The target was the helix-turn-helix DNA binding domain protein from unclassified Zierdtviridae.

Target sequence (possibly a single domain): MTAPIQRPGLQTWKNAPRKPHRVMSLNVCVEPSSEGWAAYLTAYPSLDPIHVRSLDHVARAVRKHAADHTGRPIESYRIRKITVTIPRQES

Starting antibody Fv, with heavy (HC) and light (LC) chains each numbered sequentially: VH: EVQLQQSGAELVRPGALVKLSCKASGFTFTLYNIHWVKQRPEQGLEWIGRILLNDRDTIYDPKFQGKASITADTSSNTAYLQLSSLTSEDTAVYYCARSRVARGRGGMDYWGQGTSVTVSS VL: DIQMTQSPASLSVSVGETVTITCRASENIYNDLAWYQQKQGKSPQLLVYAADNLADGVPSRFSGSGSGTQYSLKINSLQSEDFGNYYCQHFNGGGSYTFGGGTKLEIK

Here is the predicted structure of the unmutated complex.
């Protein structure tokens, strides 16, 4: 895989072209809730979970949730994986 | 009580391999990430990688890909760090630490005591 | 990847003084920043999570603040037990767990 668009070592890009749009991969943990699923974005631990009725809705819902949080377009996000957890108790 | 008990000090030769352990107790192991962190003598902290214990998903800092391998055994509540092709640059204290996966607050809230690894000829 | 620049590298102060340690991220990290204290010969301990929340058991003389790319840890009325090393960390579950370079806090 080549990623020739981003150049390392330069933070102030005087006369540099705009950096290419980066797609960010999200890991999602879901837990059952009384009305479906609660989805937690591990990338943004301070962000409240989002609730969906069906696992089919998780991917778009969490991408929108991340986009709303960061102000970036929803196209900035893709889902890397969804992990289902069944919490018992935390000791 | 929460505990992360790490294995004892290691004295090893260059080119060797070492496997460190981190045994957890007092919490539900599979609800946490286990992180590994390197600290060379008189130096700062370097994050190596972490394993999500629910499904053993791992992520590494690129500097440690090919050097470090993180695994876990949920039946014994133990995480492992394997370091290969050891050089003097690998002489350090290695910490394990946990972080909550869901409902996380954004930090490594409990750390093991550290394992000293010394690579010498 | 995200760079975390911590300053100062060392600081020599007296008990009772107020100390501020700063951490700059190379891009917006959306308050996903933790602070740790490490005393000589000991494991690090979490002080602050999500930029401005004190971890359980941390004295109220510690406080975190900041947003965007600029974050600070403040210690009011420094106590003798506060000397040691302090680290910031970008804490992002997408794979960015980068530590700052550290600040050594010494008694004058």
């Amino acid at each position: 895989m080549t990623a020739p668009i981003q150049r390392p070592g330069l933070q102030t890009w005087k006369n540099a072209p705009r950096k290419p749009h980066r797609v960010m991969s999200l890991n999602v943990c879901v837990e059952p809730s009384s009305e479906g699923w609660a989805a937690y974005l591990t990338a943004y631990p301070s962000l409240d979970p989002i609730h969906v009725r069906s696992l089919d809705h998780v991917a778009r819902a969490v991408r929108k949730h991340a986009a709303d949080h960061t102000g970036r377009p929803i196209e900035s996000y893709r889902i890397r994986k969804i992990t289902v957890t069944i919490p018992r108790q935390e000791s | 009580e929460v505990q992360l008990q790490q294995s004892g000090a290691e004295l090893v030769r260059p080119g060797a391999l070492v496997k460190l352990s981190c045994k957890a107790s007092g919490f539900t192991f599979t609800l946490y990430n286990i992180h590994w962190v390197k600290q060379r003598p008189e130096q700062g902290l370097e994050w190596i990688g972490r394993i999500l214990l629910n499904d053993r998903d791992t992520i590494y800092d690129p500097k440690f890909q090919g050097k470090a391998s993180i695994t876990a055994d949920t039946s014994s509540n133990t995480a492992y760090l394997q370091l290969s092709s050891l050089t003097s640059e690998d002489t350090a204290v290695y910490y394990c630490a946990r972080s909550r996966v869901a409902r996380g607050r954004g930090g490594m809230d409990y750390w093991g005591q550290g394992t000293s690894v010394t690579v010498s000829s | 990847d995200i760079q975390m620049t911590q300053s100062p590298a060392s600081l020599s102060v007296s008990v009772g003084e107020t100390v501020t340690i700063t951490c700059r991220a190379s891009e917006n990290i959306y308050n996903d920043l933790a602070w740790y204290q490490q005393k000589q010969g000991k494991s690090p301990q979490l002080l602050v999570y999500a930029a401005d929340n004190l971890a359980d058991g941390v004295p109220s003389r510690f406080s975190g603040s900041g947003s965007g790319t600029q974050y600070s840890l403040k210690i009011n009325s420094l106590q003798s037990e506060d000397f040691g090393n302090y680290y910031c960390q970008h804490f992002n579950g997408g794979g960015s767990y980068t530590f700052g370079g550290g600040t050594k806090l010494e008694i004058k």

All structures and binding changes were computed rather than measured, with a structure prediction model scoring each mutant's interface.

## Mutant 1: HC N54V

HC N54V, in CDR-H2, was predicted to diminish binding relative to the starting design, which served as the reference. The asparagine had rested against T83 on a target strand, and the mutant could not be placed reliably on the target. A branched, nonpolar valine may have been a poorer neighbour for that threonine than an amide able to form hydrogen bonds.

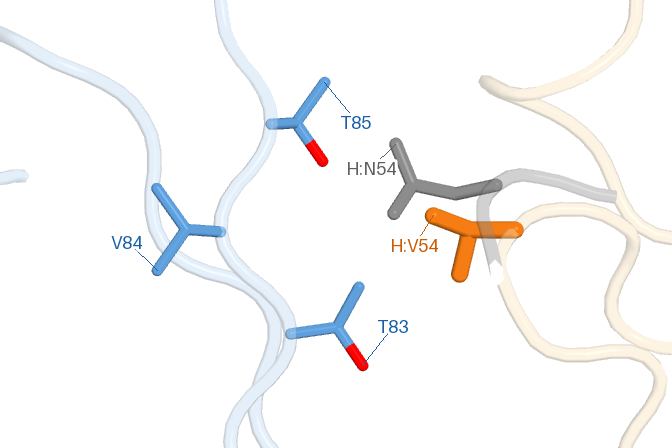
HC N54V near target T83, V84 and T85, with the old side chain in gray, the new one in orange and target residues in blue. Throughout, dashed lines are the polar contacts of just the one model drawn; a bond that most other predictions lack is treated as absent in the text.

## Mutant 2: HC R105K

The CDR-H3 change HC R105K was inferior by the score. The arginine had only grazed target P45, yet the lysine mutant had no well-defined binding mode. Since the positive charge was preserved and the original contact was marginal, the contacts did not explain the result.

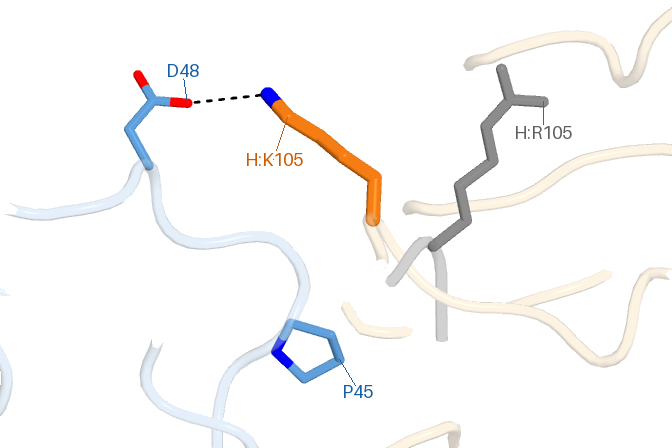
HC R105K beside target P45 and D48.

## Mutant 3: HC N54V and HC A102I

Combining HC N54V with HC A102I in CDR-H3 was also predicted to diminish binding. In the reference, HC N54 lay against target T83 and HC A102 against target Y40. Both replacements added branched hydrophobic groups, but the modelled complex was too uncertain to show what they touched.

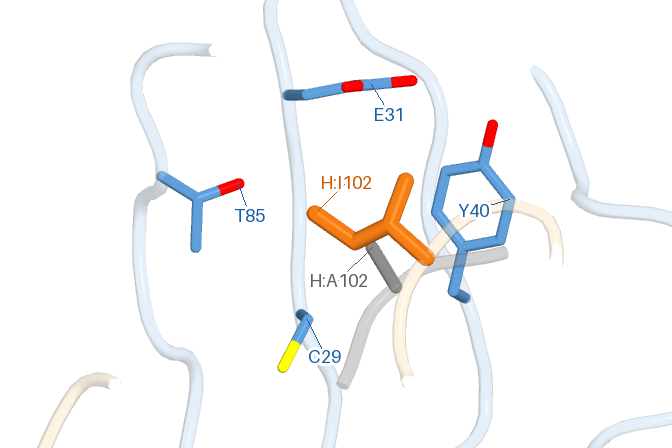
HC A102I with target C29, E31, Y40 and T85.

## Mutant 4: LC D32S

By the score, LC D32S in CDR-L1 was inferior to the reference. The aspartate had sat against P45 in a target loop, and no dependable arrangement emerged with serine. The shorter, uncharged side chain may have given that loop less support.

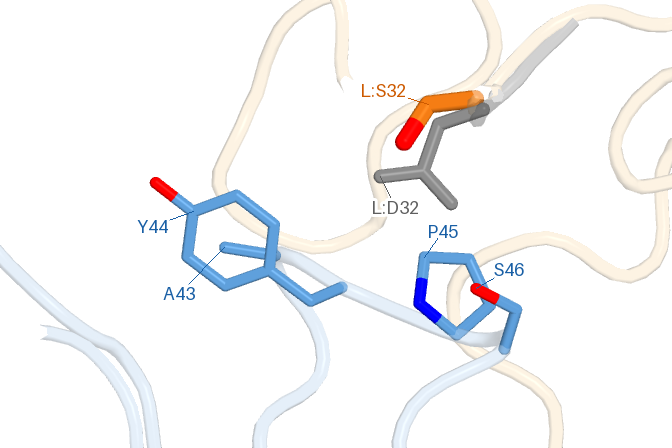
LC D32S laid onto the reference pose, with target A43, Y44, P45 and S46.

## Mutant 5: HC A102I

On its own, HC A102I was predicted to diminish binding. The alanine methyl group had contacted target Y40, whereas the isoleucine mutant's position on the target was unresolved. Extra hydrophobic bulk beside this aromatic residue was evidently not enough to settle the complex in the starting background.

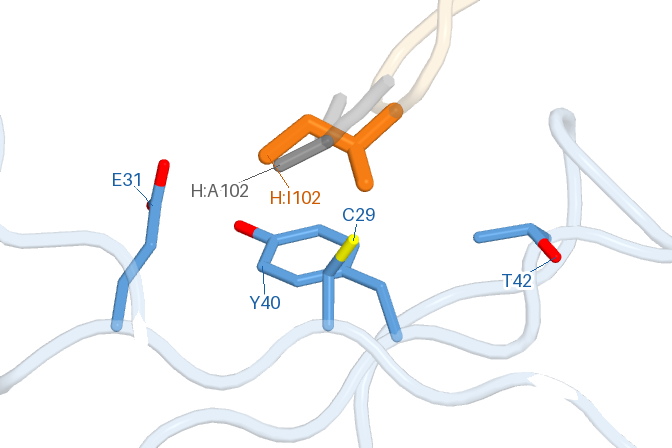
HC A102I among target C29, E31, Y40 and T42.

## Mutant 6: HC F27W and HC D55E

The pair HC F27W (CDR-H1) and HC D55E (CDR-H2) was inferior by the score. HC F27 had made no consistent target contact, while HC D55 had formed a salt bridge with target K81 and a hydrogen bond to target T83. The mutant gave no trustworthy placement. The longer glutamate could have misaligned those polar contacts, or tryptophan could have crowded its own loop.

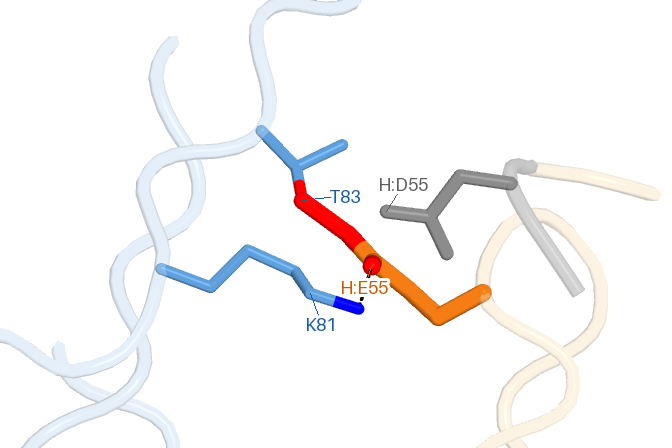
HC D55E next to target K81 and T83.

## Mutant 7: HC A102I and LC G94D

HC A102I together with LC G94D in CDR-L3 was predicted to boost binding greatly, and this mutant became the reference. HC I102 covered target C29 and E31 as well as Y40, the alanine's partner. Where the glycine had just brushed target A43, LC D94 fitted against target N27, T42 and A43, hydrogen bonding to N27, T42 and the A43 backbone. Elsewhere, LC D32 gained contact with target Y44, and LC N92 lost its hydrogen bond to the target A43 backbone.

Because HC A102I alone had been inferior, LC G94D made the difference from mutant 5. Its carboxylate plausibly anchored an orientation in which the isoleucine could pack well.

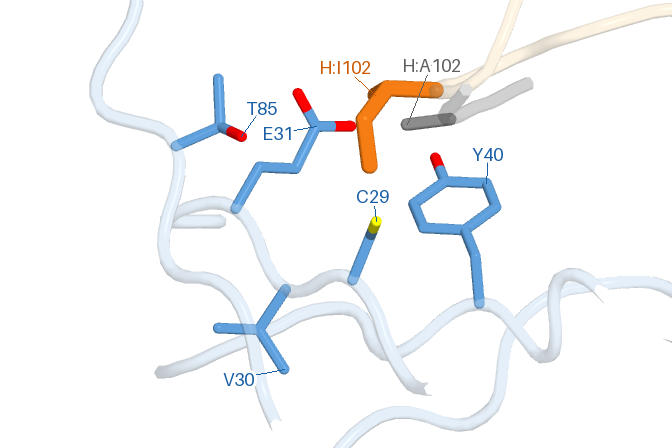
HC A102I with target C29, V30, E31, Y40 and T85.

## Mutant 8: LC D94S

LC D94S was far inferior to the new reference by the score. The aspartate had hydrogen bonded to target N27, T42 and the A43 backbone, and with serine the complex was no longer well defined. A short hydroxyl side chain probably lacked the reach and the paired acceptor oxygens needed to sustain that network.

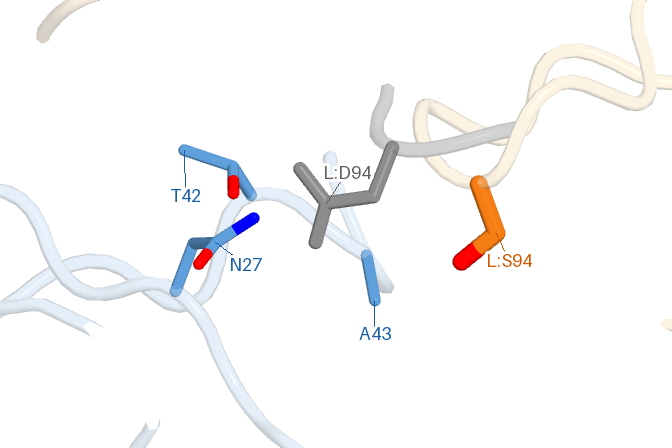
LC D94S superimposed on the reference pose, with target N27, T42 and A43.

## Mutant 9: HC L31Y

In CDR-H1, HC L31Y was predicted to diminish binding. Tyrosine lay against target T85, which leucine had scarcely reached, but LC D32 lost its packing with target P45. The larger ring may have shifted the antibody, gaining a local contact at the expense of one on the other chain.

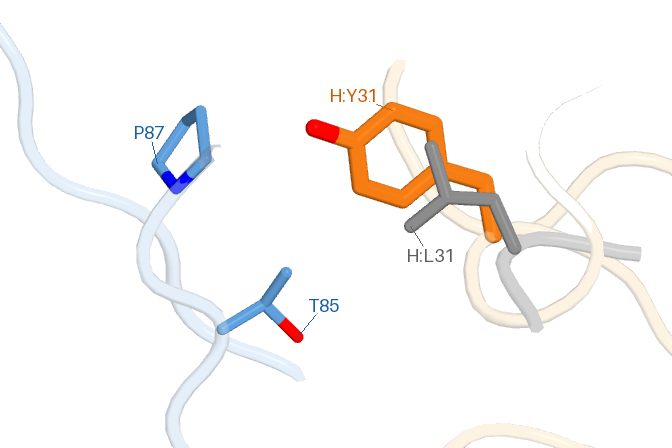
HC L31Y near target T85 and P87.

## Mutant 10: HC I102M and LC Y30K

HC I102M with the CDR-L1 change LC Y30K was predicted to diminish binding sharply. HC I102 had covered target C29, E31 and Y40, and LC Y30 had spanned target Y44 and the helical residues H69 and T70. The mutant's contacts could not be assigned with confidence. Both changes introduced more flexible side chains, which may have filled these sites less well, but their effects were not separated.

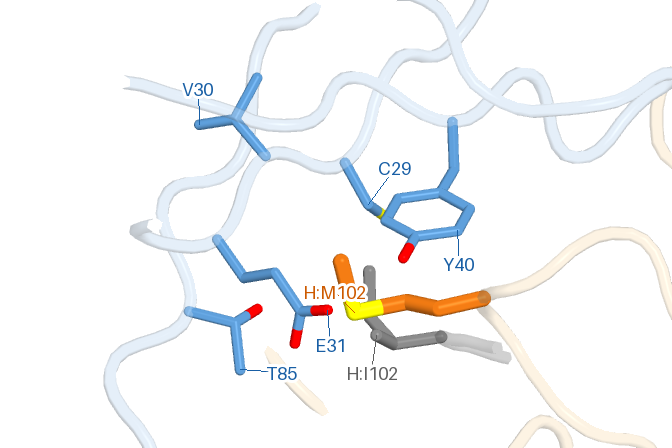
HC I102M among target C29, V30, E31, Y40 and T85.

## Mutant 11: LC F91T

LC F91T, in CDR-L3, was superior by the score and was carried forward. Phenylalanine had pressed against target P45, whereas threonine only skimmed it, and LC N92 also ceased to pack against target A43. These losses did not explain the improvement. One possibility was that a smaller residue let the target loop settle more comfortably against the LC.

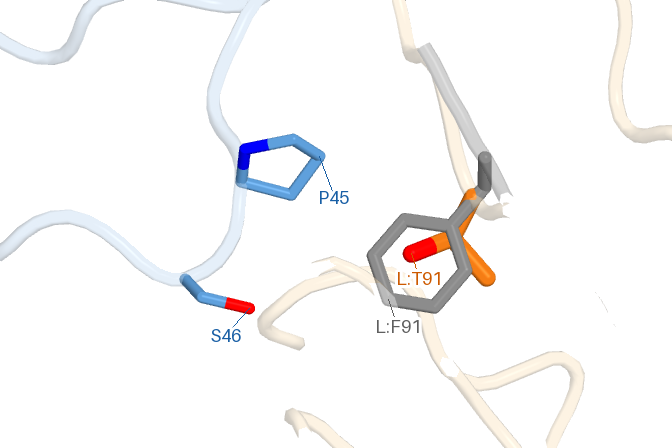
LC F91T beside target P45 and S46.

## Mutant 12: HC F27K and LC Y30D

The mutant carrying HC F27K and LC Y30D was far inferior by the score. HC F27 had made only glancing contact with target E90, while LC Y30 had lain across target Y44, H69 and T70. No reliable complex was obtained with the charged replacements. Loss of the tyrosine ring, shared with mutant 10, was a plausible cause, although lysine could also have disturbed CDR-H1.

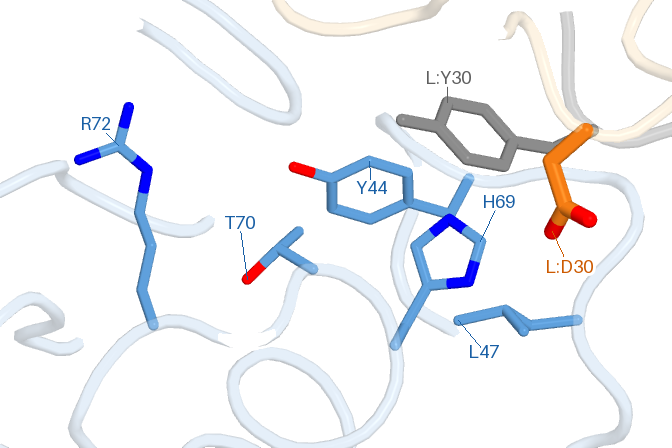
LC Y30D with target Y44, L47, H69, T70 and R72.

## Mutant 13: HC I102M and LC G93T

Pairing HC I102M with LC G93T in CDR-L3 was predicted to diminish binding substantially. Methionine retained the isoleucine's partners in this reference, target C29, E31, Y40 and T85. Threonine touched target T42 but lost the glycine's backbone-to-backbone hydrogen bond with it, while HC D57 gained a salt bridge to target R80. Threonine may have restricted a loop shape open to glycine, or methionine may have fitted the same surface less snugly.

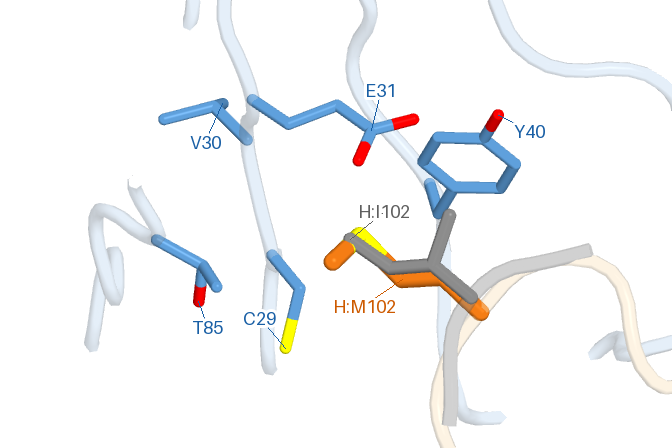
HC I102M alongside target C29, V30, E31, Y40 and T85.

## Mutant 14: HC I102S and LC D32E

By the score, HC I102S with LC D32E was far inferior. Serine kept contact with target Y40 but gave up C29, E31 and T85. Glutamate preserved the aspartate's packing with target Y44 and P45 and its hydrogen bonds to S46, and added packing against S46. That target serine also gained a hydrogen bond from the HC G106 backbone, but lost one from the LC N31 backbone and its contact with LC A50. Reduced hydrophobic coverage and this rearrangement could both have contributed.

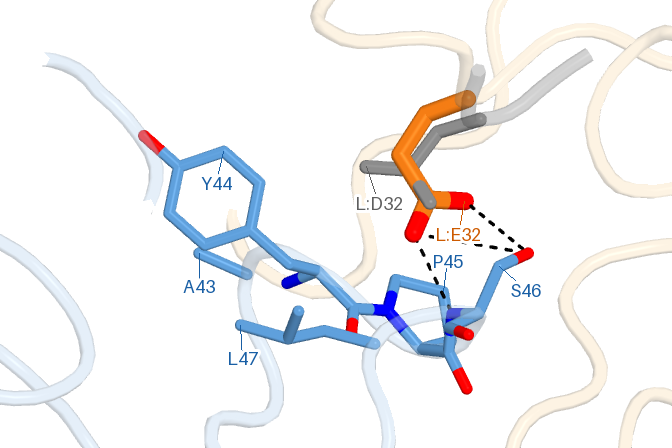
LC D32E with target A43, Y44, P45, S46 and L47.

## Mutant 15: HC L52N and HC R105K

HC L52N (CDR-H2) and HC R105K were jointly predicted to boost binding, and both entered the reference. Neither residue at HC position 52 contacted the target consistently. HC R105 had hydrogen bonded to the target S46 backbone, whereas lysine rested against S46 and formed a salt bridge with target D48. HC N54 gained a hydrogen bond to target T83 and HC D57 a salt bridge to target R80, while LC G93 lost its backbone bond to target T42.

The new charge pairs offered a likely explanation. However, HC R105K alone had been inferior in the starting design, so any benefit from lysine appeared to depend on HC L52N or the intervening changes.

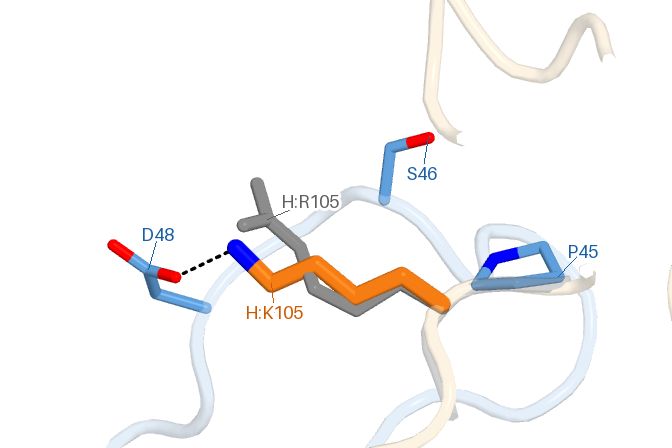
HC R105K near target P45, S46 and D48.

## Mutant 16: HC I102W and HC R103F

The adjacent CDR-H3 changes HC I102W and HC R103F were predicted to diminish binding markedly. Tryptophan contacted target C29 and Y40 but lost the isoleucine's contact with E31. Arginine had lain against target Y40 and formed a salt bridge with E31; phenylalanine touched both, as well as P49, but could not pair with the charge. HC N54 also lost its hydrogen bond to target T83, and HC D57 its salt bridges to target R80 and K81, suggesting that the bulky rings displaced CDR-H2 from the target.

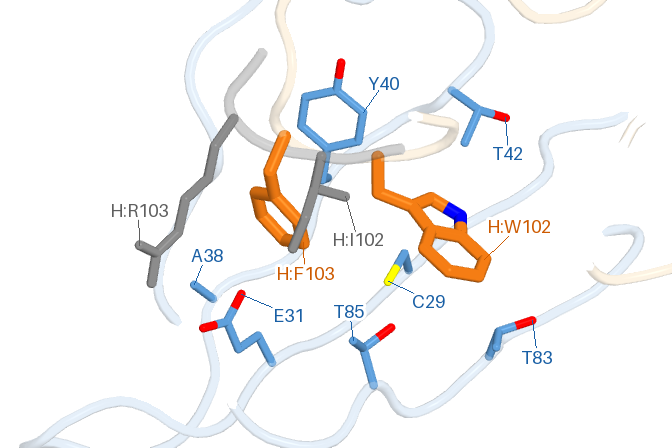
HC I102W and HC R103F with target C29, E31, A38, Y40, T42, T83 and T85.

## Mutant 17: HC R100L and LC D94S

HC R100L in CDR-H3, combined with LC D94S, proved far inferior by the score. The arginine had hardly met target E90, whereas the aspartate had held target N27, T42 and A43 through hydrogen bonds and packing. The mutant's binding mode was uncertain. Losing the aspartate was probably sufficient, as in mutant 8, leaving the effect of leucine unknown.

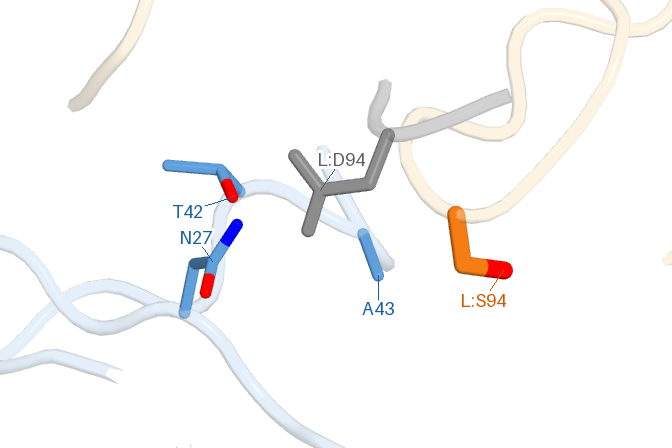
LC D94S beside target N27, T42 and A43.

## Mutant 18: HC I102A and LC D32E

The reversion HC I102A, made with LC D32E, was predicted to diminish binding. Alanine reached target C29 and Y40 but not E31, and glutamate again kept the aspartate's contacts while adding packing against target S46. HC K105 exchanged its salt bridge with target D48 for a backbone hydrogen bond to S46, against which LC A50 no longer packed. The HC N54 hydrogen bond moved from target T83 to T85, and HC R103 gained packing with target E31. The smaller alanine, the longer glutamate or both may have loosened the fit.

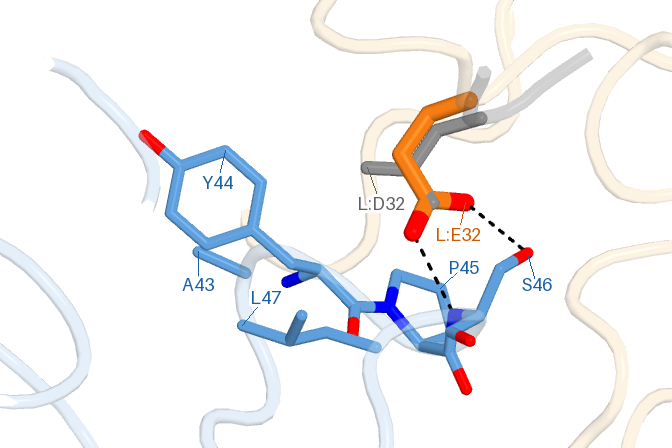
LC D32E alongside target A43, Y44, P45, S46 and L47.

## Final design and target preferences

Mutant 15 was the best design overall, far superior to the start by the score and with a confidently predicted interface. It carried HC L52N, A102I and R105K, and LC F91T and G94D.

Final sequence: VH: EVQLQQSGAELVRPGALVKLSCKASGFTFTLYNIHWVKQRPEQGLEWIGRINLNDRDTIYDPKFQGKASITADTSSNTAYLQLSSLTSEDTAVYYCARSRVIRGKGGMDYWGQGTSVTVSS VL: DIQMTQSPASLSVSVGETVTITCRASENIYNDLAWYQQKQGKSPQLLVYAADNLADGVPSRFSGSGSGTQYSLKINSLQSEDFGNYYCQHTNGDGSYTFGGGTKLEIK

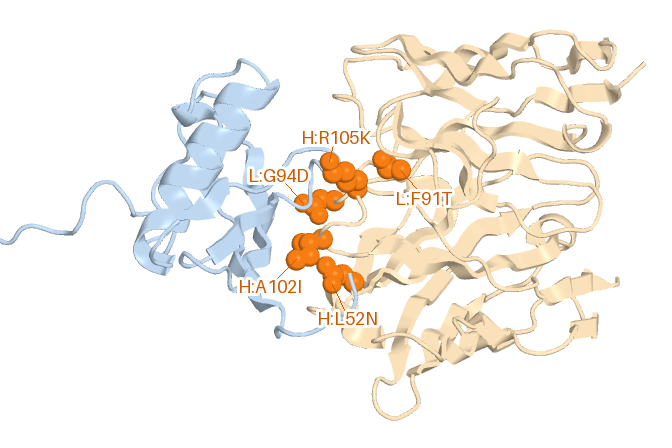
The whole final complex, with the target in pale blue, the binder in pale orange and side chains that differ from the start as orange spheres.

The predictions most clearly favored aspartate at LC position 94, hydrogen bonded to target N27, T42 and A43. With that anchor present, they favored a medium-sized, branched hydrophobic residue, HC I102, over target C29, E31 and Y40. The preferred design also placed aromatic LC Y30 against target Y44, H69 and T70, and short, acidic LC D32 along target Y44 to S46, with threonine preferred to phenylalanine at LC position 91. Polar contacts completed the interface: HC D55 and D57 met the target's basic R80 and K81 patch, HC N54 hydrogen bonded to target T83, and HC R103 and K105 paired with target E31 and D48, respectively.

As single changes, serine at LC position 94 or 32, valine at HC position 54 and tyrosine at HC position 31 were disfavored. Paired changes argued more tentatively against charging LC Y30, lengthening LC D32, enlarging LC G93, replacing HC I102 or removing the charge of HC R103. Overall, the predictions favored well-placed hydrogen bonds and matched charges around a compact hydrophobic contact over added bulk.